Editing a minibinder against a bacterial SpoVG family protein

The target is a bacterial protein of the SpoVG family. Its binding site spreads across several strands and their neighbouring loops, mixing hydrophobic, polar and positively charged side chains.

Target sequence: MSELVVSEIQIIPVKPKDGLVAFASCIINNQLYLGSIAIYTSPSSPLGYRLAYPSRTLNNGTRISIAHPINKEAGFAIQKQIVEQYLKLMEESKW

Starting binder, a helical design of 75 residues: GSSASADRAFGLFQYLMMLLGALALFSKEAVEFDKKIMKLLKKDQSEKSIKRLVKMIKKFLKKNGVSDKEINAFQ

Modelled complex:
């Protein structure tokens, strides 16, 4: 796995609330749709933002992640490309 | 006030979006529905619109086998 391609990135900004600033979707390696990704402000995270991936809630109330990166390289690649698109959008939409 | 109502509606929306995202991994129909919701969100994020989107997503989740317990697990 020498490269992870993130494409068809869609960013829908929302009114900031409890750190949430946008929802996102994308295509991974032209093969996998990731939708309903949440973008949160996170001062300790790269670029100041982190992603929350899709999850389900079990009968006992436990939240489990259904799709997430399995290593730091993949996680950084997805996060960087999505957050850069978010920042570009917010810069353009302001003016 | 109205701020508390809007906060609850949006929090519920966010929770249901996470469930919809999970379904979109297994269903082309759910992918298309997720895209539809995202387009509507882009156009109108008023409290009224968010409450409408919540109703739409709940109906879709129920149709696709998500239990009422899981749909109503938002705290």
């Amino acid at each position: 796995m020498s490269e992870l391609v993130v494409s068809e990135i869609q960013i829908i900004p929302v009114k900031p609330k409890d750190g949430l600033v946008a929802f996102a979707s994308c295509i991974i390696n032209n093969q996998l749709y990731l939708g309903s990704i949440a973008i949160y402000t996170s001062p300790s995270s790269p670029l100041g933002y982190r992603l929350a991936y899709p999850s389900r809630t079990l009968n006992n109330g436990t939240r489990i992640s259904i799709a997430h990166p399995i290593n730091k390289e993949a996680g950084f690649a997805i996060q960087k490309q999505i957050v850069e698109q978010y920042l570009k959008l917010m810069e353009e939409s302001k003016w | 006030g109205s701020s508390a109502s809007a906060d609850r509606a949006f929090g519920l929306f966010q929770y249901l979006m996470m469930l919809l995202g999970a379904l979109a991994l297994f269903s082309k129909e759910a992918v298309e529905f997720d895209k539809k919701i995202m387009k509507l969100l882009k156009k109108d994020q008023s409290e009224k619109s968010i409450k409408r989107l919540v109703k739409m997503i709940k109906k879709f989740l129920k149709k696709n086998g998500v239990s009422d317990k899981e749909i109503n697990a938002f705290q």

Every structure and binding outcome here is computed, and nothing has been measured.

At the start, the binder's first and second helices cover target residues including Ile12, Phe23, Tyr33 and Ile66, while its fourth helix meets target Arg56, Thr57 and Asn59. Each round edits the best binder so far, called the incumbent, and is judged against it.

In which direction does Glu70Asn shift affinity for the target? Downward; predicted affinity drops sharply. Glu70, on the binder's fourth helix, rests against target Arg56 and Thr57, forming a salt bridge with the arginine and a hydrogen bond to the threonine's backbone. Asparagine is shorter and uncharged, so it plausibly cannot maintain that arrangement. The variant cannot be placed reliably on the target, leaving its contacts unknown, and the edit is dropped.

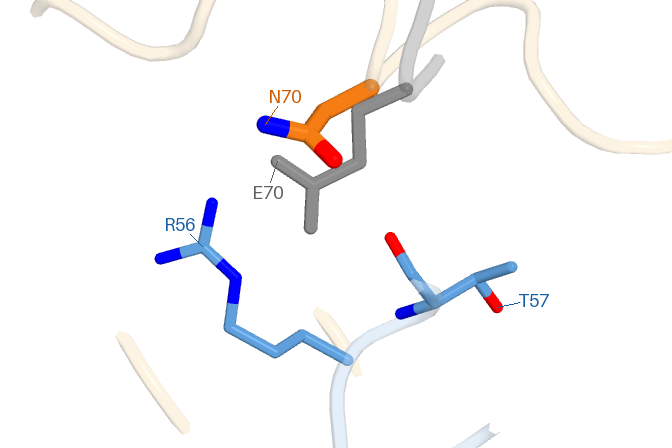
Glu70Asn beside target Arg56 and Thr57, with the old side chain gray, the new one orange and target residues blue. Each close-up shows one of several predicted models, with close polar atoms joined by dashes; the text follows the consensus of the predictions, so the two can differ.

Is Val66Phe likely to harm binding? Yes, it is predicted to be harmful. Binder Val66 sits in a loop and only grazes target Arg56. Phenylalanine packs against that arginine, but binder Glu70 stops doing so. The larger ring may compete with the glutamate for the same partner, and the starting design remains the incumbent.

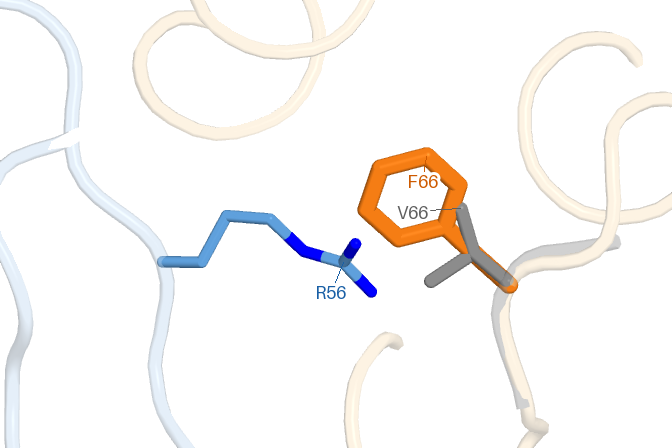
Val66Phe beside target Arg56.

Consider Val66Tyr/Glu70Gln: does binding drop? Yes, predicted binding drops steeply, and no dependable bound arrangement emerges. Glutamine has glutamate's length but lacks the charge for a salt bridge to target Arg56, while tyrosine puts another large ring in the nearby binder loop. Either could hurt, and this round cannot separate them. Neither is kept.

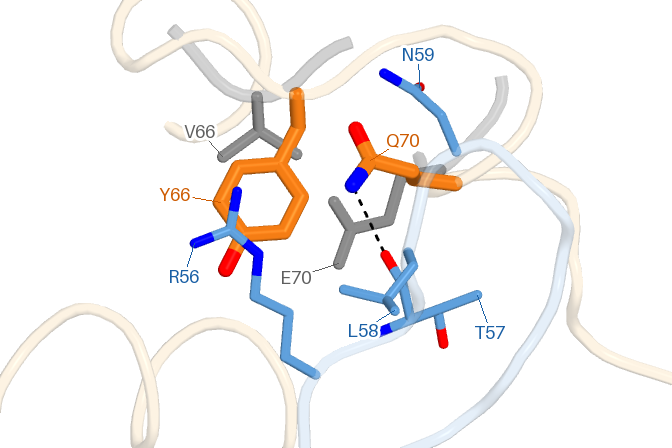
Val66Tyr/Glu70Gln with target Arg56, Thr57, Leu58 and Asn59.

Is Lys35Glu/Leu41Ala bad news for binding? Yes, the prediction is worse, so the incumbent stays. On the binder's second helix, Lys35 lies against target Tyr33, and Leu41 against target Ile12 and Phe23. One edit reverses a charge and the other removes hydrophobic surface. With both made together and the variant's placement uncertain, the loss cannot be assigned to either.

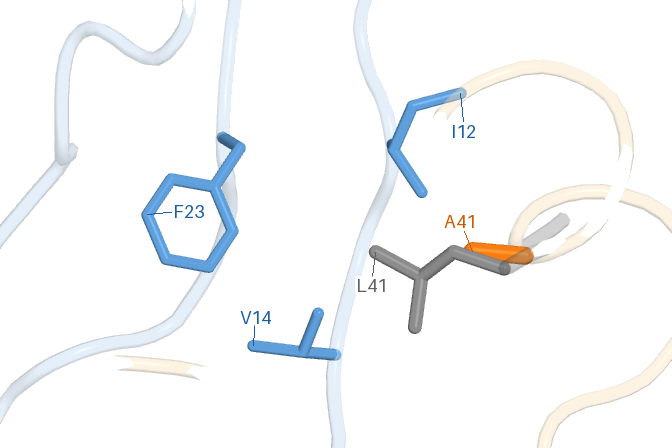
The Leu41Ala edit with target Ile12, Val14 and Phe23.

Suppose Val31Leu were present: would this be a poorer binder? No, it is modelled as about as good as before. Both side chains reach from the binder's second helix to target Tyr33, so the extra carbon appears to add little. Binder Glu70 loses its packing against target Arg56 here too, which suggests that this loss alone does not explain the Val66Phe result. Valine stays.

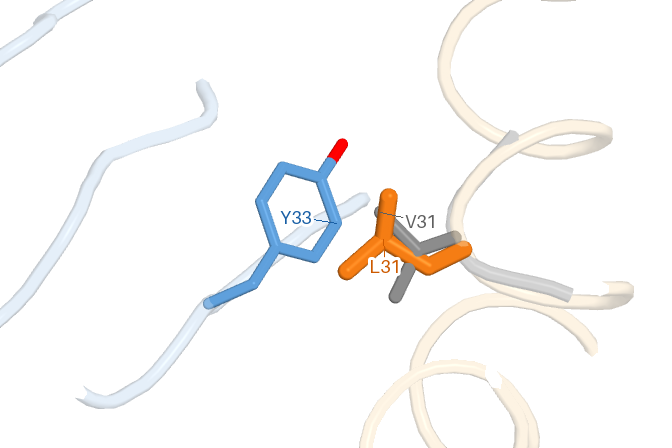
Val31Leu beside target Tyr33.

Which way does Glu70Asp move affinity? Downward, by a large predicted margin, and the edit is discarded. Aspartate preserves the negative charge but is one methylene group shorter. There is no trustworthy complex to inspect, yet the result suggests that engaging target Arg56 and the Thr57 backbone together takes reach as well as charge.

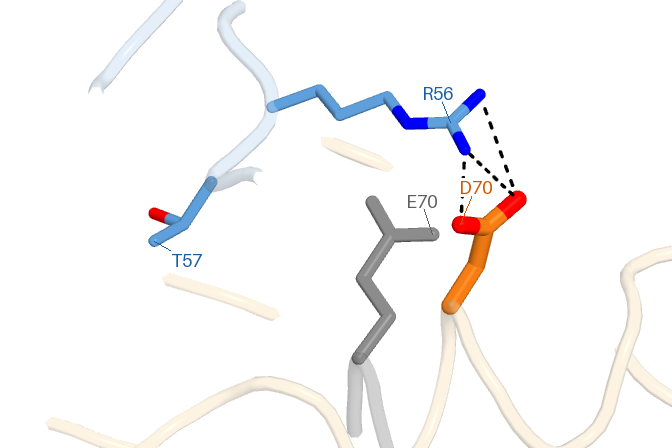
Glu70Asp with target Arg56 and Thr57.

Is Gln14Tyr likely to be harmful? No, it is predicted to be beneficial, and the variant becomes the incumbent. Gln14, on the binder's first helix, touches target Leu20 and Phe23 and hydrogen bonds to target Tyr40. Tyrosine gives up that bond but keeps the packing, extends it to target Val14 and Lys17, and hydrogen bonds to the backbone of target Lys15. A broad ring with a polar tip seems to suit this loop. Nearby, binder Phe10 trades target Val14 and Leu20 for Lys15, and binder Phe13 leaves target Phe23.

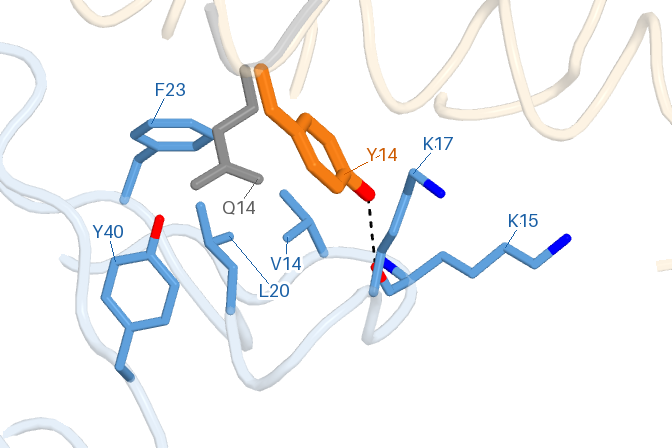
Gln14Tyr among target Val14, Lys15, Lys17, Leu20, Phe23 and Tyr40.

Judge the Asp34Asn variant: does binding fall? No, computed binding climbs, and the edit is carried forward. On the binder's second helix, either residue packs against target Tyr33 and hydrogen bonds to target Tyr33 and Ser36. The only new contact lies elsewhere, between binder Met18 and target Ala38, so the contacts explain little. A neutral amide may cost less to withdraw from water than a charged carboxylate.

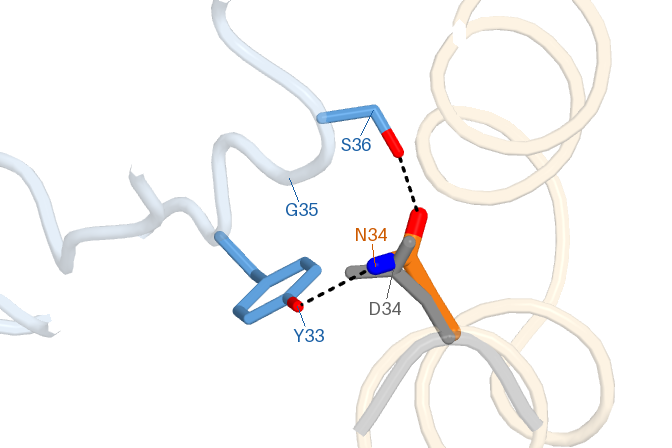
Asp34Asn with target Tyr33, Gly35 and Ser36.

Would Met17Phe be bad news for the binder? In the prediction it is neither good nor bad. Both residues, on the binder's first helix, touch target Phe23 and make a backbone hydrogen bond to target Ser36, and the ring adds packing against that serine. Binder Phe10 and Phe13 gain hydrophobic contacts, but Phe10 leaves target Lys15, and binder Tyr14 loses its hold on target Val14 and the Lys15 backbone. Gains and losses may cancel, and methionine stays.

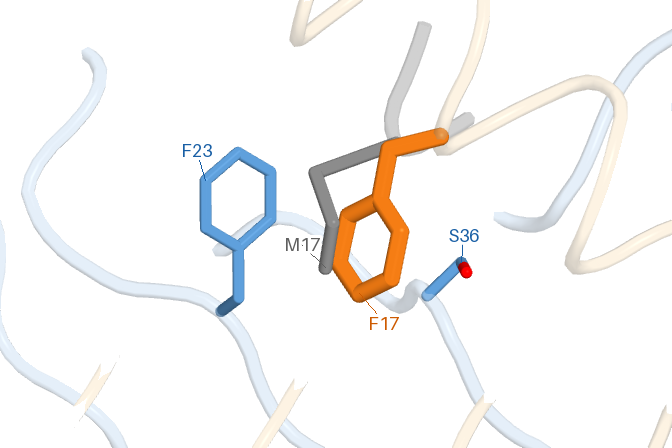
Met17Phe with target Phe23 and Ser36.

Suppose the binder carried Gly21Lys/Leu25Ile: would it bind more poorly? Yes, far more poorly by prediction, with no reliable placement on the target. In the first helix, binder Gly21 just brushes target Gly35, Ser36 and Pro54, while binder Leu25 covers target Ile66 and Ala67. A long, charged lysine may find no room where glycine sits, although isoleucine's different branching could also contribute. Both edits are dropped.

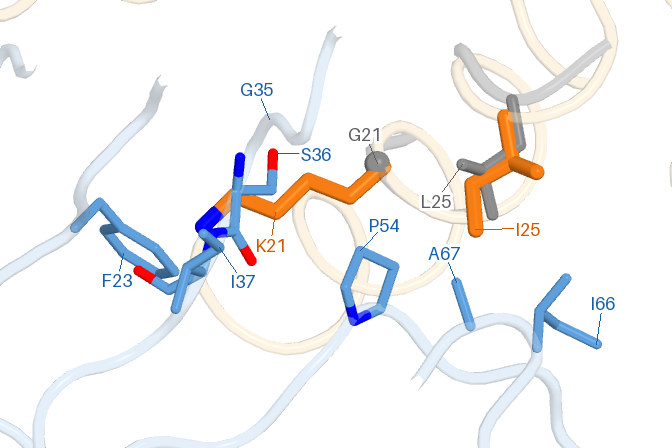
Gly21Lys/Leu25Ile laid onto the earlier design's pose, with target Phe23, Gly35, Ser36, Ile37, Pro54, Ile66 and Ala67.

In which direction does Glu70His shift affinity? Downward; expected affinity falls a long way, and glutamate stays. Histidine merely skims target Thr57, Leu58 and Asn59, making neither the salt bridge nor the backbone hydrogen bond. Binder Tyr15 also loses its hydrogen bond to target Thr57, and binder Ala22 its packing against target Pro54 and Arg56. The glutamate therefore seems to help hold this stretch of the target against the binder's first helix.

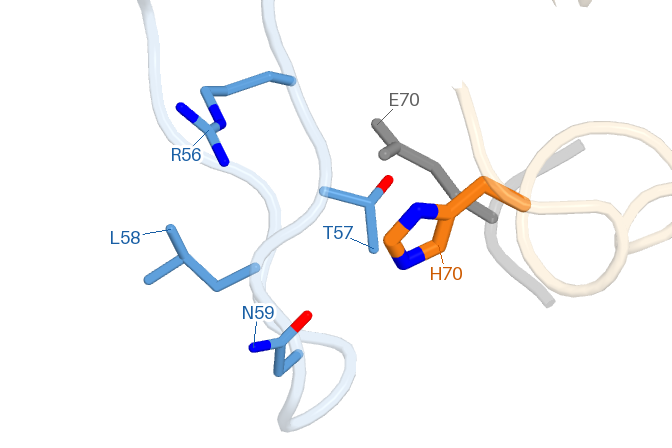
Glu70His with target Arg56, Thr57, Leu58 and Asn59.

Is Leu25Val/Met38Asn likely to hurt binding? No, it is predicted to help, and both edits enter the incumbent. Binder Val25 keeps target Ile66 but lets go of Ala67. On the second helix, binder Asn38 keeps target Ile12 but gives up methionine's contacts with Phe23 and Ala24. Binder Asn34 also loses its hydrogen bond to target Tyr33. These losses do not explain the improvement. Smaller side chains might let the helices settle more comfortably, but neither edit can be credited alone.

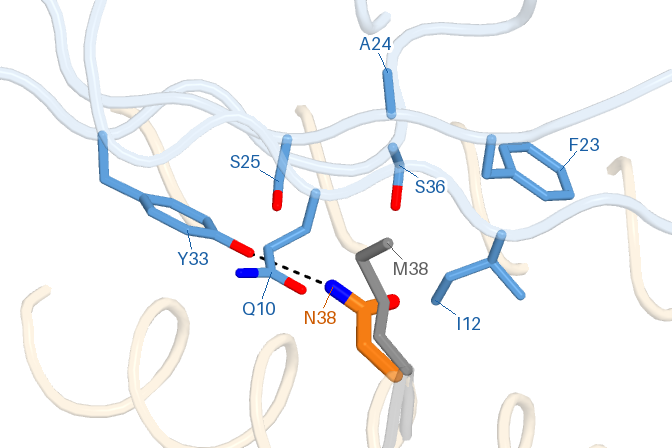
The Met38Asn edit with target Gln10, Ile12, Phe23, Ala24, Ser25, Tyr33 and Ser36.

Take Leu41Ala by itself: does binding drop? No, modelled binding holds about steady, and the incumbent is unchanged. Binder Leu41 now packs only against target Ile12, which alanine scarcely reaches. Binder Met18 gains contact with target Phe23, perhaps compensating. This casts suspicion on Lys35Glu in the earlier pair, though the binder has changed since then and the comparison is imperfect.

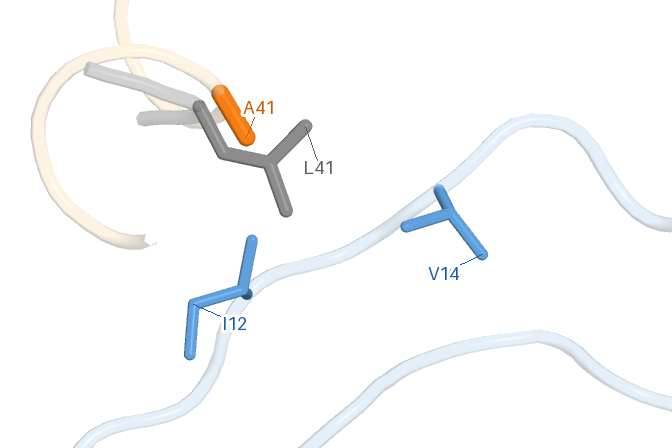
Leu41Ala with target Ile12 and Val14.

Does Ala22His spell bad news for binding? Yes, predicted binding is worse, so alanine stays. Ala22, on the binder's first helix, nestles among target Pro54, Ser55, Arg56 and Ile66. Histidine retains all but Pro54, yet binder Tyr15 loses its hydrogen bond to target Thr57 and its packing against Arg63, and binder Val25 parts from target Ile66. The ring probably wedges apart surfaces that a methyl group allows to meet.

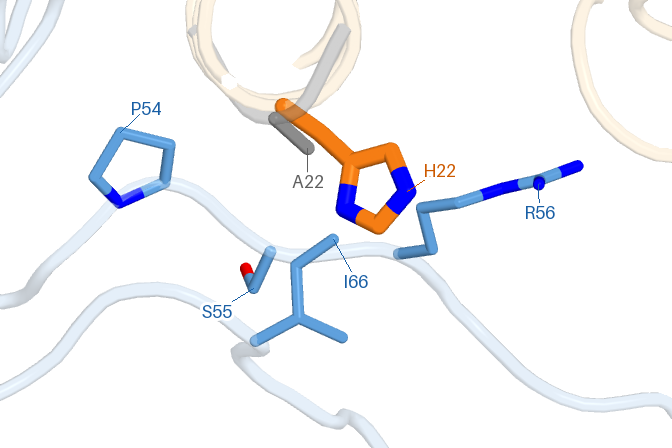
Ala22His among target Pro54, Ser55, Arg56 and Ile66.

Suppose Glu70Asp were made in the present incumbent: would it become a poorer binder? Yes, it is predicted to be a much poorer one, and the edit is rejected. Aspartate still forms a salt bridge with target Arg56, but loses the packing against Arg56 and Thr57 and the bond to the Thr57 backbone. Binder Tyr15 loses its contacts with target Thr57 and Arg63, as does binder Met18 with target Ala52. The charge pair alone appears insufficient.

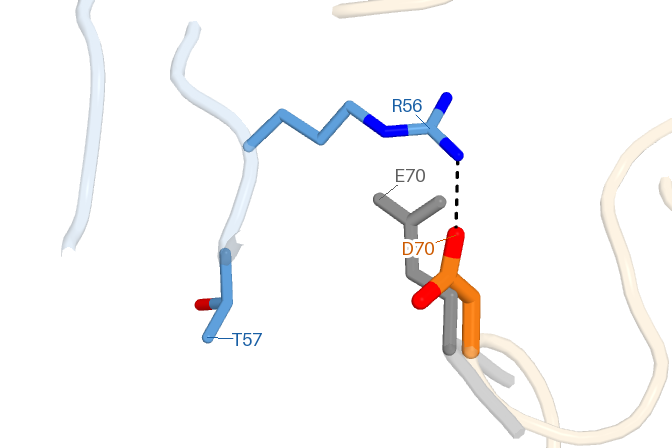
Glu70Asp beside target Arg56 and Thr57.

Which way does Asn38Tyr shift affinity? Downward; computed affinity drops, and asparagine stays. Where binder Asn38 touches only target Ile12, tyrosine spreads over target Gln10, Ile12, Phe23, Ala24 and Ser25 and hydrogen bonds to the target backbone at Ala24 and Ser36. The richer contacts do not account for the decline. Fitting so large a ring here may impose strain that outweighs them.

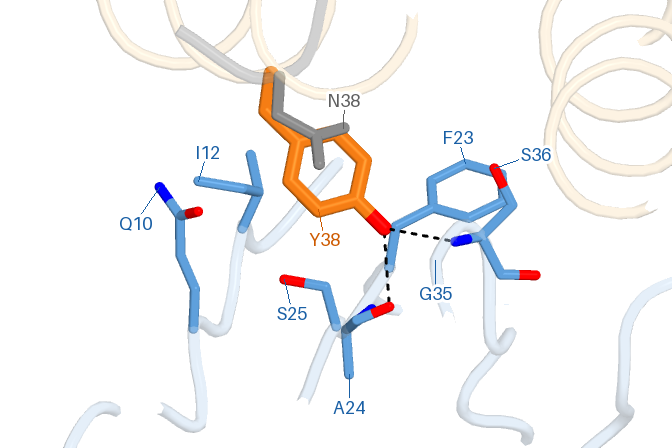
Asn38Tyr with target Gln10, Ile12, Phe23, Ala24, Ser25, Gly35 and Ser36.

The best design overall carries Gln14Tyr/Leu25Val/Asp34Asn/Met38Asn. It is predicted to be a far better binder than the starting design, and its interface is modelled with confidence.

Final sequence: GSSASADRAFGLFYYLMMLLGALAVFSKEAVEFNKKINKLLKKDQSEKSIKRLVKMIKKFLKKNGVSDKEINAFQ

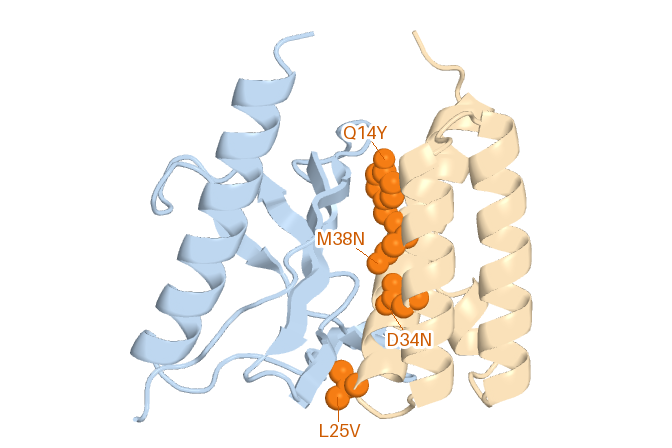
The whole final complex, with the target pale blue, the binder pale orange and side chains that differ from the start as orange spheres.

Against this target, the predictions most clearly favor glutamate at binder position 70, with the charge to pair with target Arg56 and the length to reach the Thr57 backbone. Asparagine, histidine and even aspartate fare much worse. They also favor tyrosine at binder position 14, against the target loop around Lys15, and neutral asparagine at binder position 34, beside target Tyr33 and Ser36.

Where the first helix lies close to the target, the predictions favor small binder residues: alanine at 22 and, less certainly, glycine at 21. Binder Val25 and Asn38 are favored as a pair, while Met17Phe, Val31Leu and Leu41Ala make little difference. The hydrogen bond from binder Tyr15 to target Thr57 looks worth preserving, since several poorer variants lose it, though it is never tested directly. The predictions discourage the rings tried at binder positions 22, 38 and 66, even where a ring touches more of the target.